# Tuning a nanobody against a plant syntaxin-family domain

Target, a Syntaxin 6/10/61 N-terminal domain-containing protein from Malpighiales (possibly just one domain of it): MASSFHEWESDPLFSAAEVVQDSSDRMESLFRRVLHQQSLVQSEHPDPRFLSSIEYHKRDLATILGTAKWQLEDFERAANSSIIANKSQTREDVISRHRQFIMAIREHINEVEKGVKGPSMGDSMRNSE

Starting nanobody: QVQLVESVGGLVQPGDSLRLSCAASGPTDLISSMAWFRQVPGKEREFVSHINEEGSTDYADSVEGRFTISRDSAKRTVYLQMNTLAPEDTAAYYCAALLIITDPDGSVYLLESWGQGTLVTVSS

In silico complex, binder last:
Amino acid sequence: MASSFHEWESDPLFSAAEVVQDSSDRMESLFRRVLHQQSLVQSEHPDPRFLSSIEYHKRDLATILGTAKWQLEDFERAANSSIIANKSQTREDVISRHRQFIMAIREHINEVEKGVKGPSMGDSMRNSE
Amino acid sequence: QVQLVESVGGLVQPGDSLRLSCAASGPTDLISSMAWFRQVPGKEREFVSHINEEGSTDYADSVEGRFTISRDSAKRTVYLQMNTLAPEDTAAYYCAALLIITDPDGSVYLLESWGQGTLVTVSS
């Protein structure tokens, strides 16, 4: 969740945002693990079993990436429905909070997606995070 | 309440095609999007594909180009066309839906509904 927990606490989409955030956090954890393992492949003598382990974790990362994308799309629909459903009191700061949340999660998904697709095998030292 | 029922899967040979369907019943107006997942024994469920209400789709890399998700909005049915099947595609396939629920106090929830799964076996 963003740094302003008190504002989210009263937000009607708080529970939905927590679902998306949990998936994003799991995605980040797996992404960090993959990047770390890729940096170790640049040792003098990479173990073939280690290369297989990286591919296994990249598949798990692709799974959580797909889940996060799915949940974020539905969060966007929920936020849009809240505006369109003739809400007499949808405040501009609430709308802005939802858009900022969506944008932050989307940027994270895009970063991870590029990281999953970019490396062929045993990525080079030029890869950065 | 939303119930999801997958079609019968099957046993096929490598290179074959198979089409799965998933029919939703109950308060289907709550469904925001539908997806397919699969599970090989001993592993977590994997994402396969999803489709939203506007018809936009997304696929796992392992199936892109071979699998196609589509939907019949009139019947609240989603399909998974699986082409060029390989033994690695052997799994239990699950239909899923995300629902958007609004409580009377205005709180909004995302809920998941899951089918019972259907087995697809691609012989080696």

Numbering is sequential along each chain, with no antibody scheme. The target site was mostly helical, running from Arg59 through Trp70, Glu73 and Asp74 to Ala78, with a second patch from loop residue Pro12 to Ala16. The nanobody's framework, CDR1 and CDR2 met the first stretch, while CDR3 touched both.

All structures and binding outcomes here were computed, not measured. Each variant was made from, and compared with, the best design so far, called the parent.

## 1. H50F and S107Y

Predicted binding after H50F and S107Y improved greatly, and this variant became the parent. In CDR2, His50 had packed on the target's Trp70 and hydrogen-bonded to Glu73. Phe50 gave up that bond but lay against Lys69, Trp70 and Glu73, a surface whose indole and side-chain carbons plausibly suit a nonpolar ring. In CDR3, Tyr107 rested on the target's Asp11 and Pro12, where serine had only grazed Pro12. Either could have contributed.

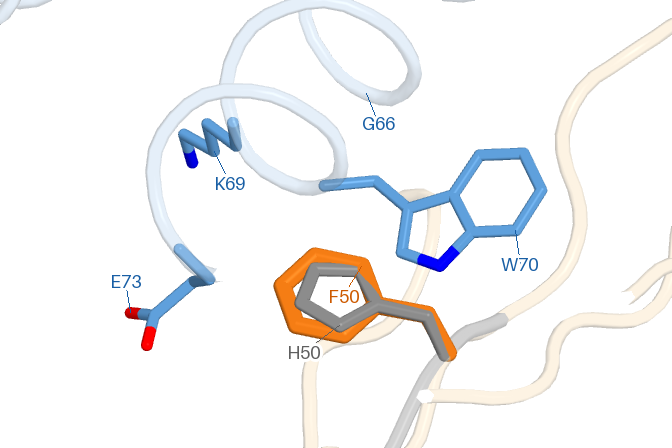
H50F beside target Lys69, Trp70 and Glu73, with the old side chain gray, the new one orange and target residues blue. Here and below, any dashes link polar atoms that lie close in one sampled model; only those that persist from model to model count as bonds in the text.

## 2. S33A and F50H

With S33A and F50H, the nanobody was expected to bind far less tightly. No reliable pose emerged. Alanine lacks the hydroxyl with which Ser33, in CDR1, could hydrogen-bond to the target's Trp70 and Asp74. Since the starting design had docked with His50, losing that serine probably mattered.

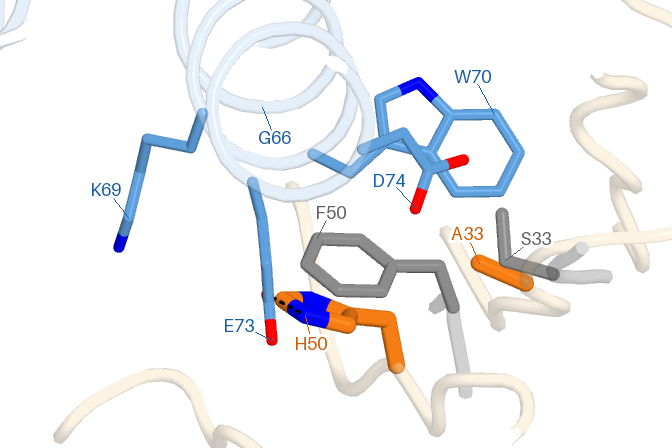
F50H and S33A with target Lys69, Trp70, Glu73 and Asp74.

## 3. E53W

With E53W in place, the model appeared to outbind the parent, and it took over. Glu53 in CDR2 had formed a salt bridge with the target's Arg77, whereas Trp53 packed against both Arg77 and Glu73. The neighboring Glu54 also lost its bridge to Arg77, and framework Glu46 gained contact with target Arg59. A broad ring against arginine was apparently worth more than exposed charge pairs.

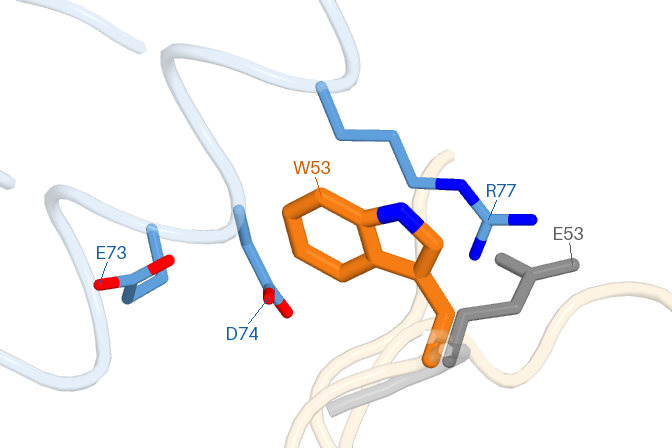
E53W with target Glu73, Asp74 and Arg77.

## 4. Y107D and V108I

What Y107D and V108I did, basically, was leave predicted binding as it was, so neither was kept. Asp107 gave up tyrosine's packing on the target's Asp11 and Pro12, suggesting that it was dispensable. Ile108, like valine, made a backbone hydrogen bond to target Pro12 and leaned on Leu13.

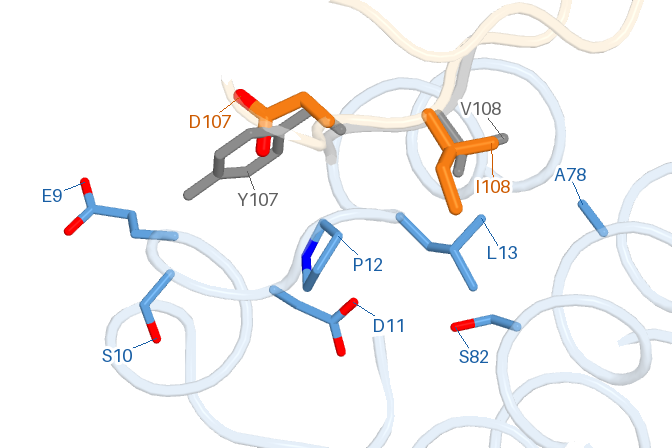
V108I and Y107D with target Asp11, Pro12 and Leu13.

## 5. A96F and I100Y

Computed binding after A96F and I100Y fell sharply, with no dependable pose. In the parent's CDR3, Ala96 had sat against the target's Trp70, and Ile100 against Arg77 and Ala78. Either new ring may have been too bulky for its place.

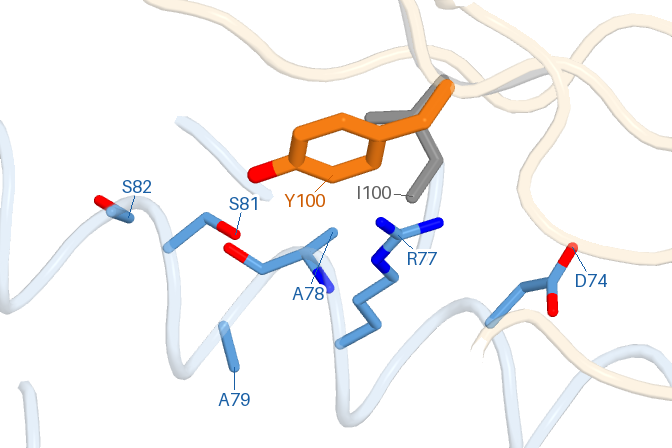
I100Y laid onto the parent's pose, near target Asp74, Arg77 and Ala78.

## 6. W53E and V108I

With W53E and V108I, the nanobody was expected to bind less tightly. Glu53 recovered its salt bridge to the target's Arg77 but lost the packing on Glu73. Ile108 again kept valine's contacts, so the missing tryptophan was the likelier cause.

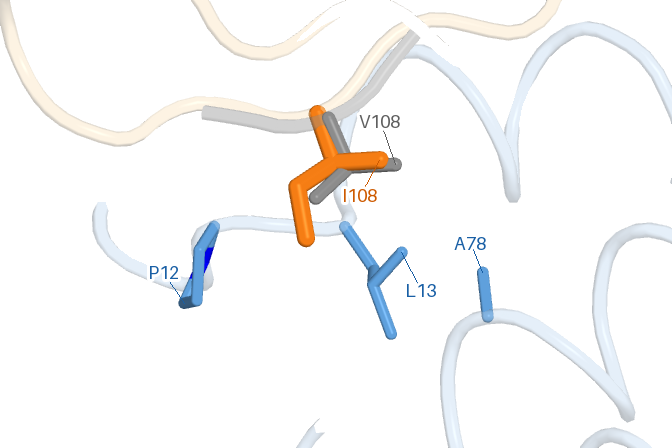
V108I with target Pro12, Leu13 and Ala78.

## 7. S33Y

With S33Y in place, the model fell far short of the parent and could not be docked convincingly. This substitution came alone, so the loss belonged to position 33. Tyrosine has a hydroxyl too, but its ring probably could not fit where serine bonded to the target's Trp70 and Asp74.

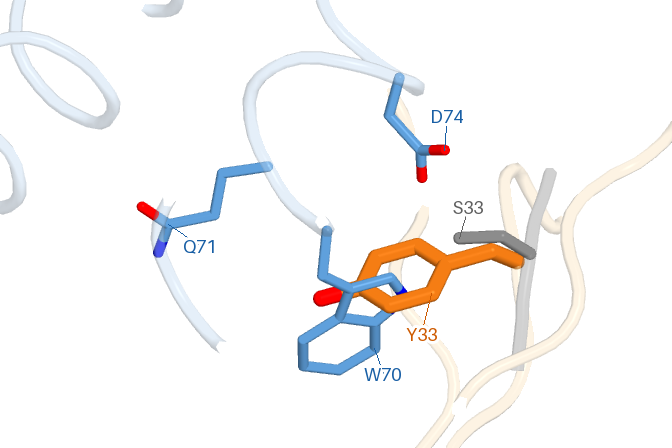
S33Y laid onto the parent's pose, near target Trp70, Gln71 and Asp74.

## 8. F50H and W53R

What F50H and W53R did was cut predicted binding severely. His50 regained its hydrogen bond to the target's Glu73 but no longer packed on it or on Lys69, and Arg53 touched only Arg77. Framework Glu46 and Phe47 also came away from target Arg59 and Thr63, respectively. Restored polar contacts seemed a poor trade for the two nonpolar faces.

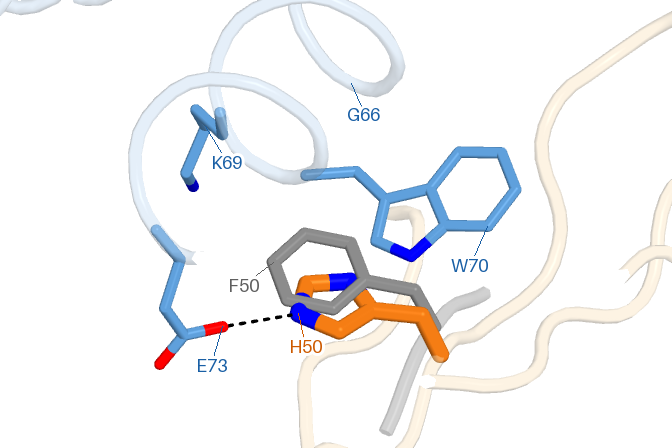
F50H with target Gly66, Lys69, Trp70 and Glu73.

## 9. W53R and G106S

Predicted binding after W53R and G106S went down. Arg53 lost tryptophan's contact with the target's Glu73 and put a positive charge beside Arg77, while Ser106 in CDR3 only skimmed target Pro12 and Asn86. The drop was smaller than in variant 8, hinting that Phe50 mattered in its own right.

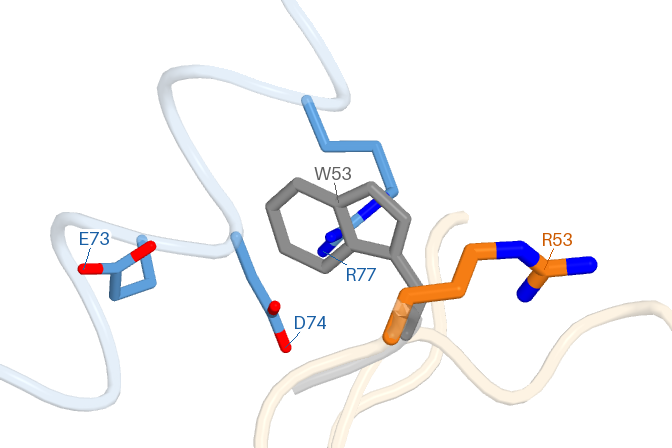
W53R with target Glu73, Asp74 and Arg77.

## 10. F50Y and Y107R

With F50Y and Y107R, the nanobody was expected to bind about as tightly, and the parent stayed. Tyr50 covered the same target residues as phenylalanine, Lys69, Trp70 and Glu73, so a six-membered ring seemed to be the useful feature. Arg107 hardly reached target Pro12, again suggesting an undemanding position.

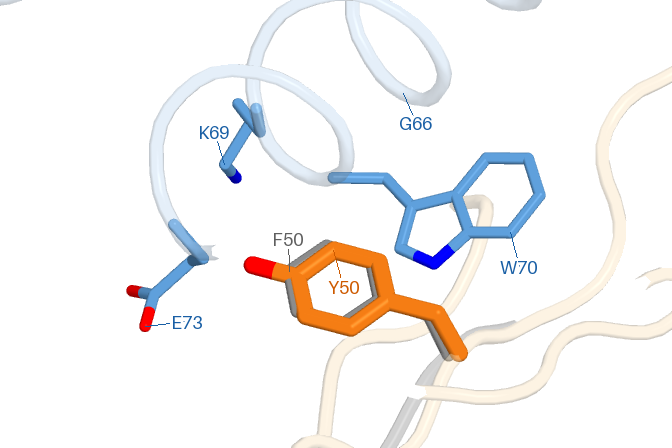
F50Y with target Gly66, Lys69, Trp70 and Glu73.

## 11. M34F and Y107D

With M34F and Y107D in place, the model appeared to outbind the parent and replaced it. The contacts did not explain why. Phe34 in CDR1, like methionine, only brushed the target's Trp70, and Asp107 lost tyrosine's packing on Asp11 and Pro12. Position 34 usually faces a nanobody's core, so phenylalanine may have steadied CDR1, but it was never tested alone.

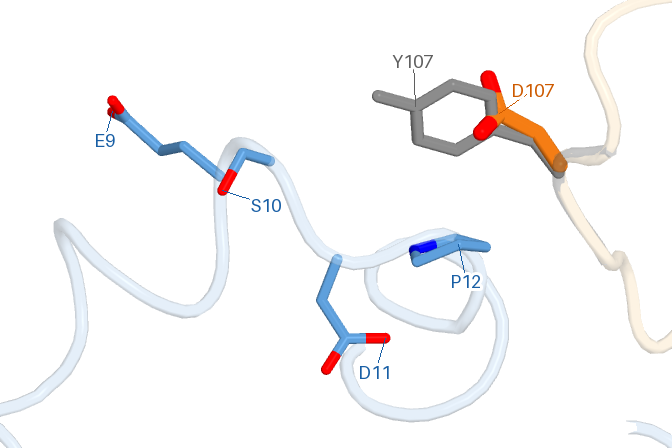
Y107D with target Glu9, Ser10, Asp11 and Pro12.

## 12. D58N and G106F

What D58N and G106F did, basically, was leave modelled binding unchanged, and neither was carried forward. Asn58 in CDR2 could not keep aspartate's salt bridge to the target's Lys69, and Phe106 made only glancing contact with target Pro12 and Asn86. Unless the effects cancelled, that bridge contributed little.

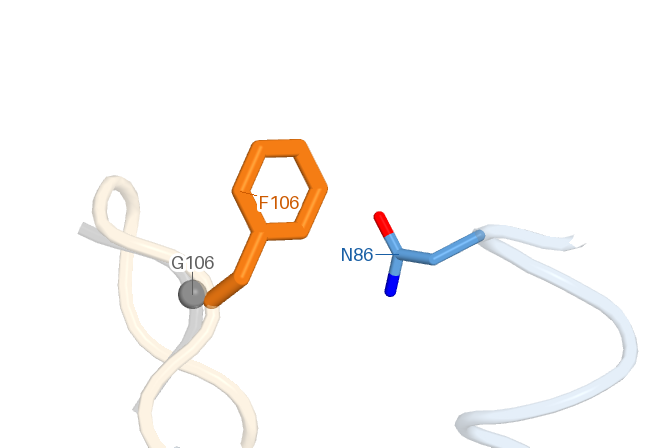
G106F with target Asn86.

## 13. A96V and V108N

Computed binding after A96V and V108N dropped steeply. Val96 still touched the target's Trp70, and Asn108 still met Pro12 and Leu13. Elsewhere, though, the nanobody's Glu46, Leu110 and Glu112 lost their respective contacts with target Arg59, Phe75 and Gln71. Extra bulk at 96 may have nudged the interface, or a polar amide may have suited Leu13 poorly.

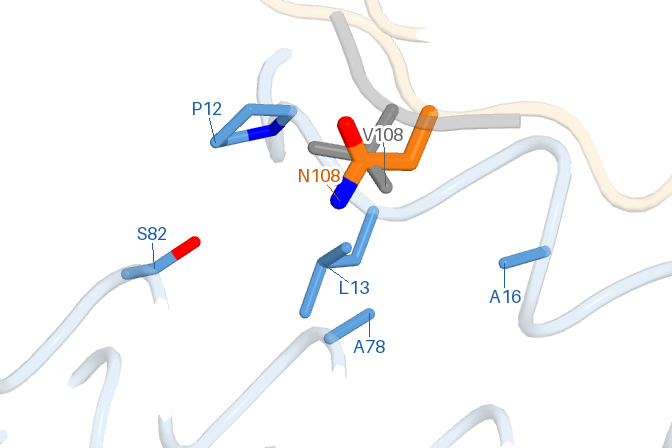
V108N with target Pro12, Leu13 and Ala16.

## 14. A97P

With A97P, the nanobody was expected to bind much less tightly. Ala97 had scarcely touched the target's Trp70, yet with proline the pose shifted and the adjacent Leu98 lost contact with target Gln71. Proline restricts the backbone and lacks an amide hydrogen, so it probably distorted the base of CDR3.

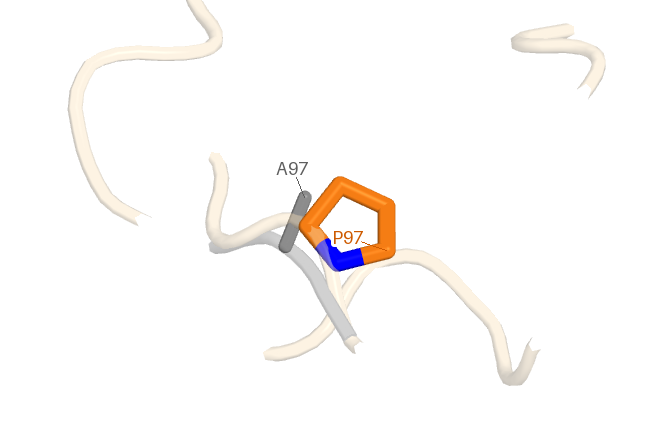
A97P, with the parent nanobody laid onto the new pose and no target residue near enough to draw.

## 15. W53T and A96V

With W53T and A96V in place, the model appeared to underperform the parent. Trp53 by now spanned the target's Glu73, Asp74 and Arg77, while the smaller threonine reached only Arg77. Val96 stayed on target Trp70, but the nanobody's Glu112 again lost its hydrogen bond to Gln71, so both substitutions may have cost something.

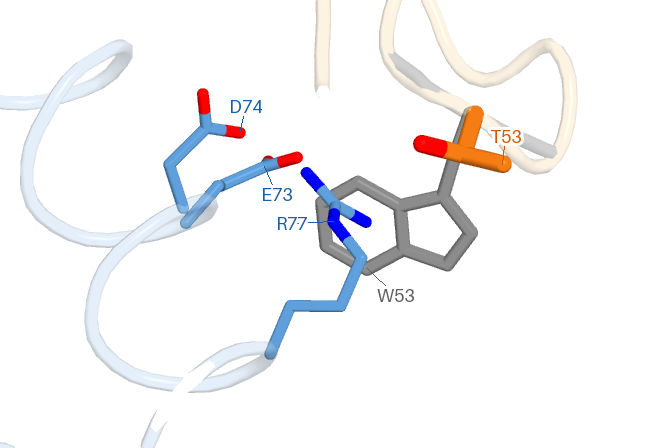
W53T with target Glu73, Asp74 and Arg77.

## 16. S33W and D58H

What S33W and D58H did was reduce predicted binding drastically, leaving no trustworthy pose. Histidine removed the acidic partner of the target's Lys69, but variant 12 had tolerated that. Tryptophan crowding the serine's place beside target Trp70 and Asp74 was the likelier problem.

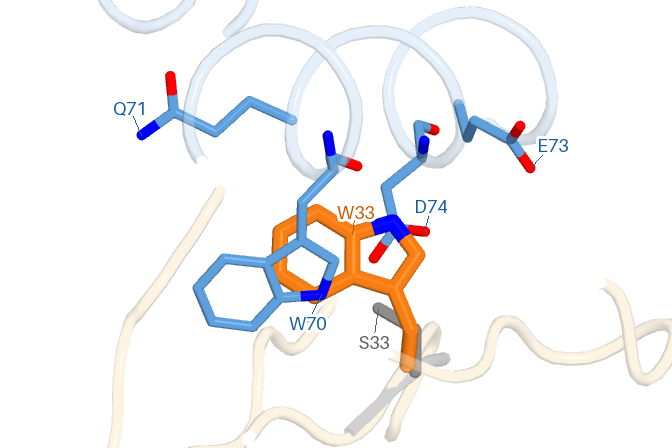
S33W laid onto the parent's pose, near target Trp70, Glu73 and Asp74.

## 17. S33K and D58S

Predicted binding after S33K and D58S was greatly reduced. Lys33 formed salt bridges with the target's Glu73 and Asp74 and hydrogen-bonded to the backbone of Trp70, while Ser58 let go of Lys69. However, the nanobody's Ala96 came off target Trp70, and Ile100 off Ala78. The long lysine may have bought its charge pairs by disturbing nearby packing.

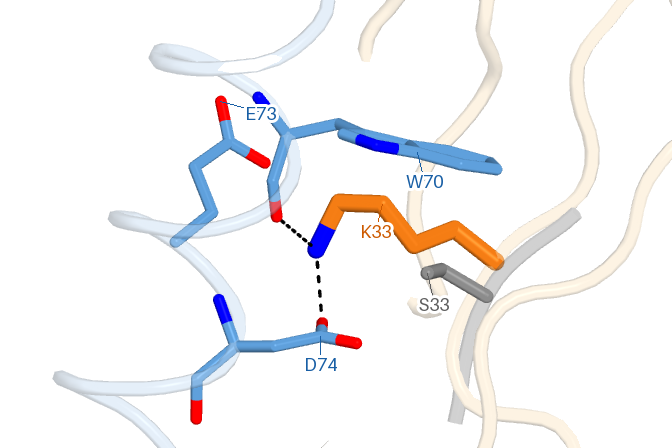
S33K with target Trp70, Glu73 and Asp74.

## What the target wants from a binder

The best design was variant 11: QVQLVESVGGLVQPGDSLRLSCAASGPTDLISSFAWFRQVPGKEREFVSFINWEGSTDYADSVEGRFTISRDSAKRTVYLQMNTLAPEDTAAYYCAALLIITDPDGDVYLLESWGQGTLVTVSS

It differed from the start by M34F, H50F, E53W and S107D, and was predicted to bind far better, with a confidently modelled interface.

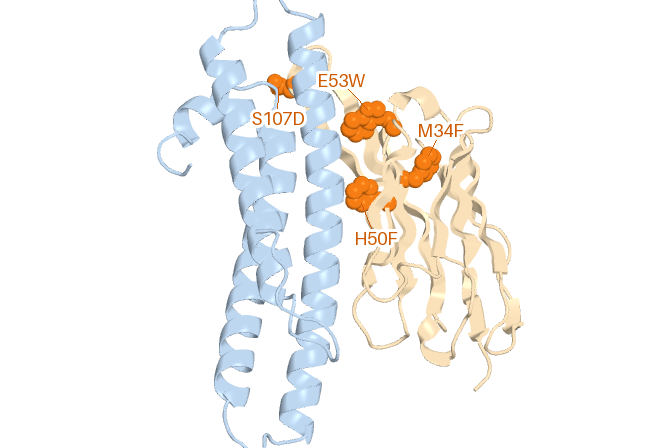
The whole final complex, with the target pale blue, the nanobody pale orange and side chains differing from the start as orange spheres.

The predictions favored close packing around the target's Trp70, supplied by the nanobody's Ala35, Phe37, Ala96, Leu98 and a phenylalanine or tyrosine at 50. They favored tryptophan at 53, across target Glu73 to Arg77, over glutamate, arginine or threonine. At 33 they favored serine, small and able to bond with target Trp70 and Asp74; every variant replacing it fared far worse.

In CDR3, valine or isoleucine at 108 suited target Leu13, while positions 106 and 107 looked permissive. Phe34 was worth keeping, though its role remained uncertain. The things to avoid were proline at 97, bulk at 33 and probably at 96 or 100, and giving up aromatic packing for a salt bridge, however inviting the target's charges looked.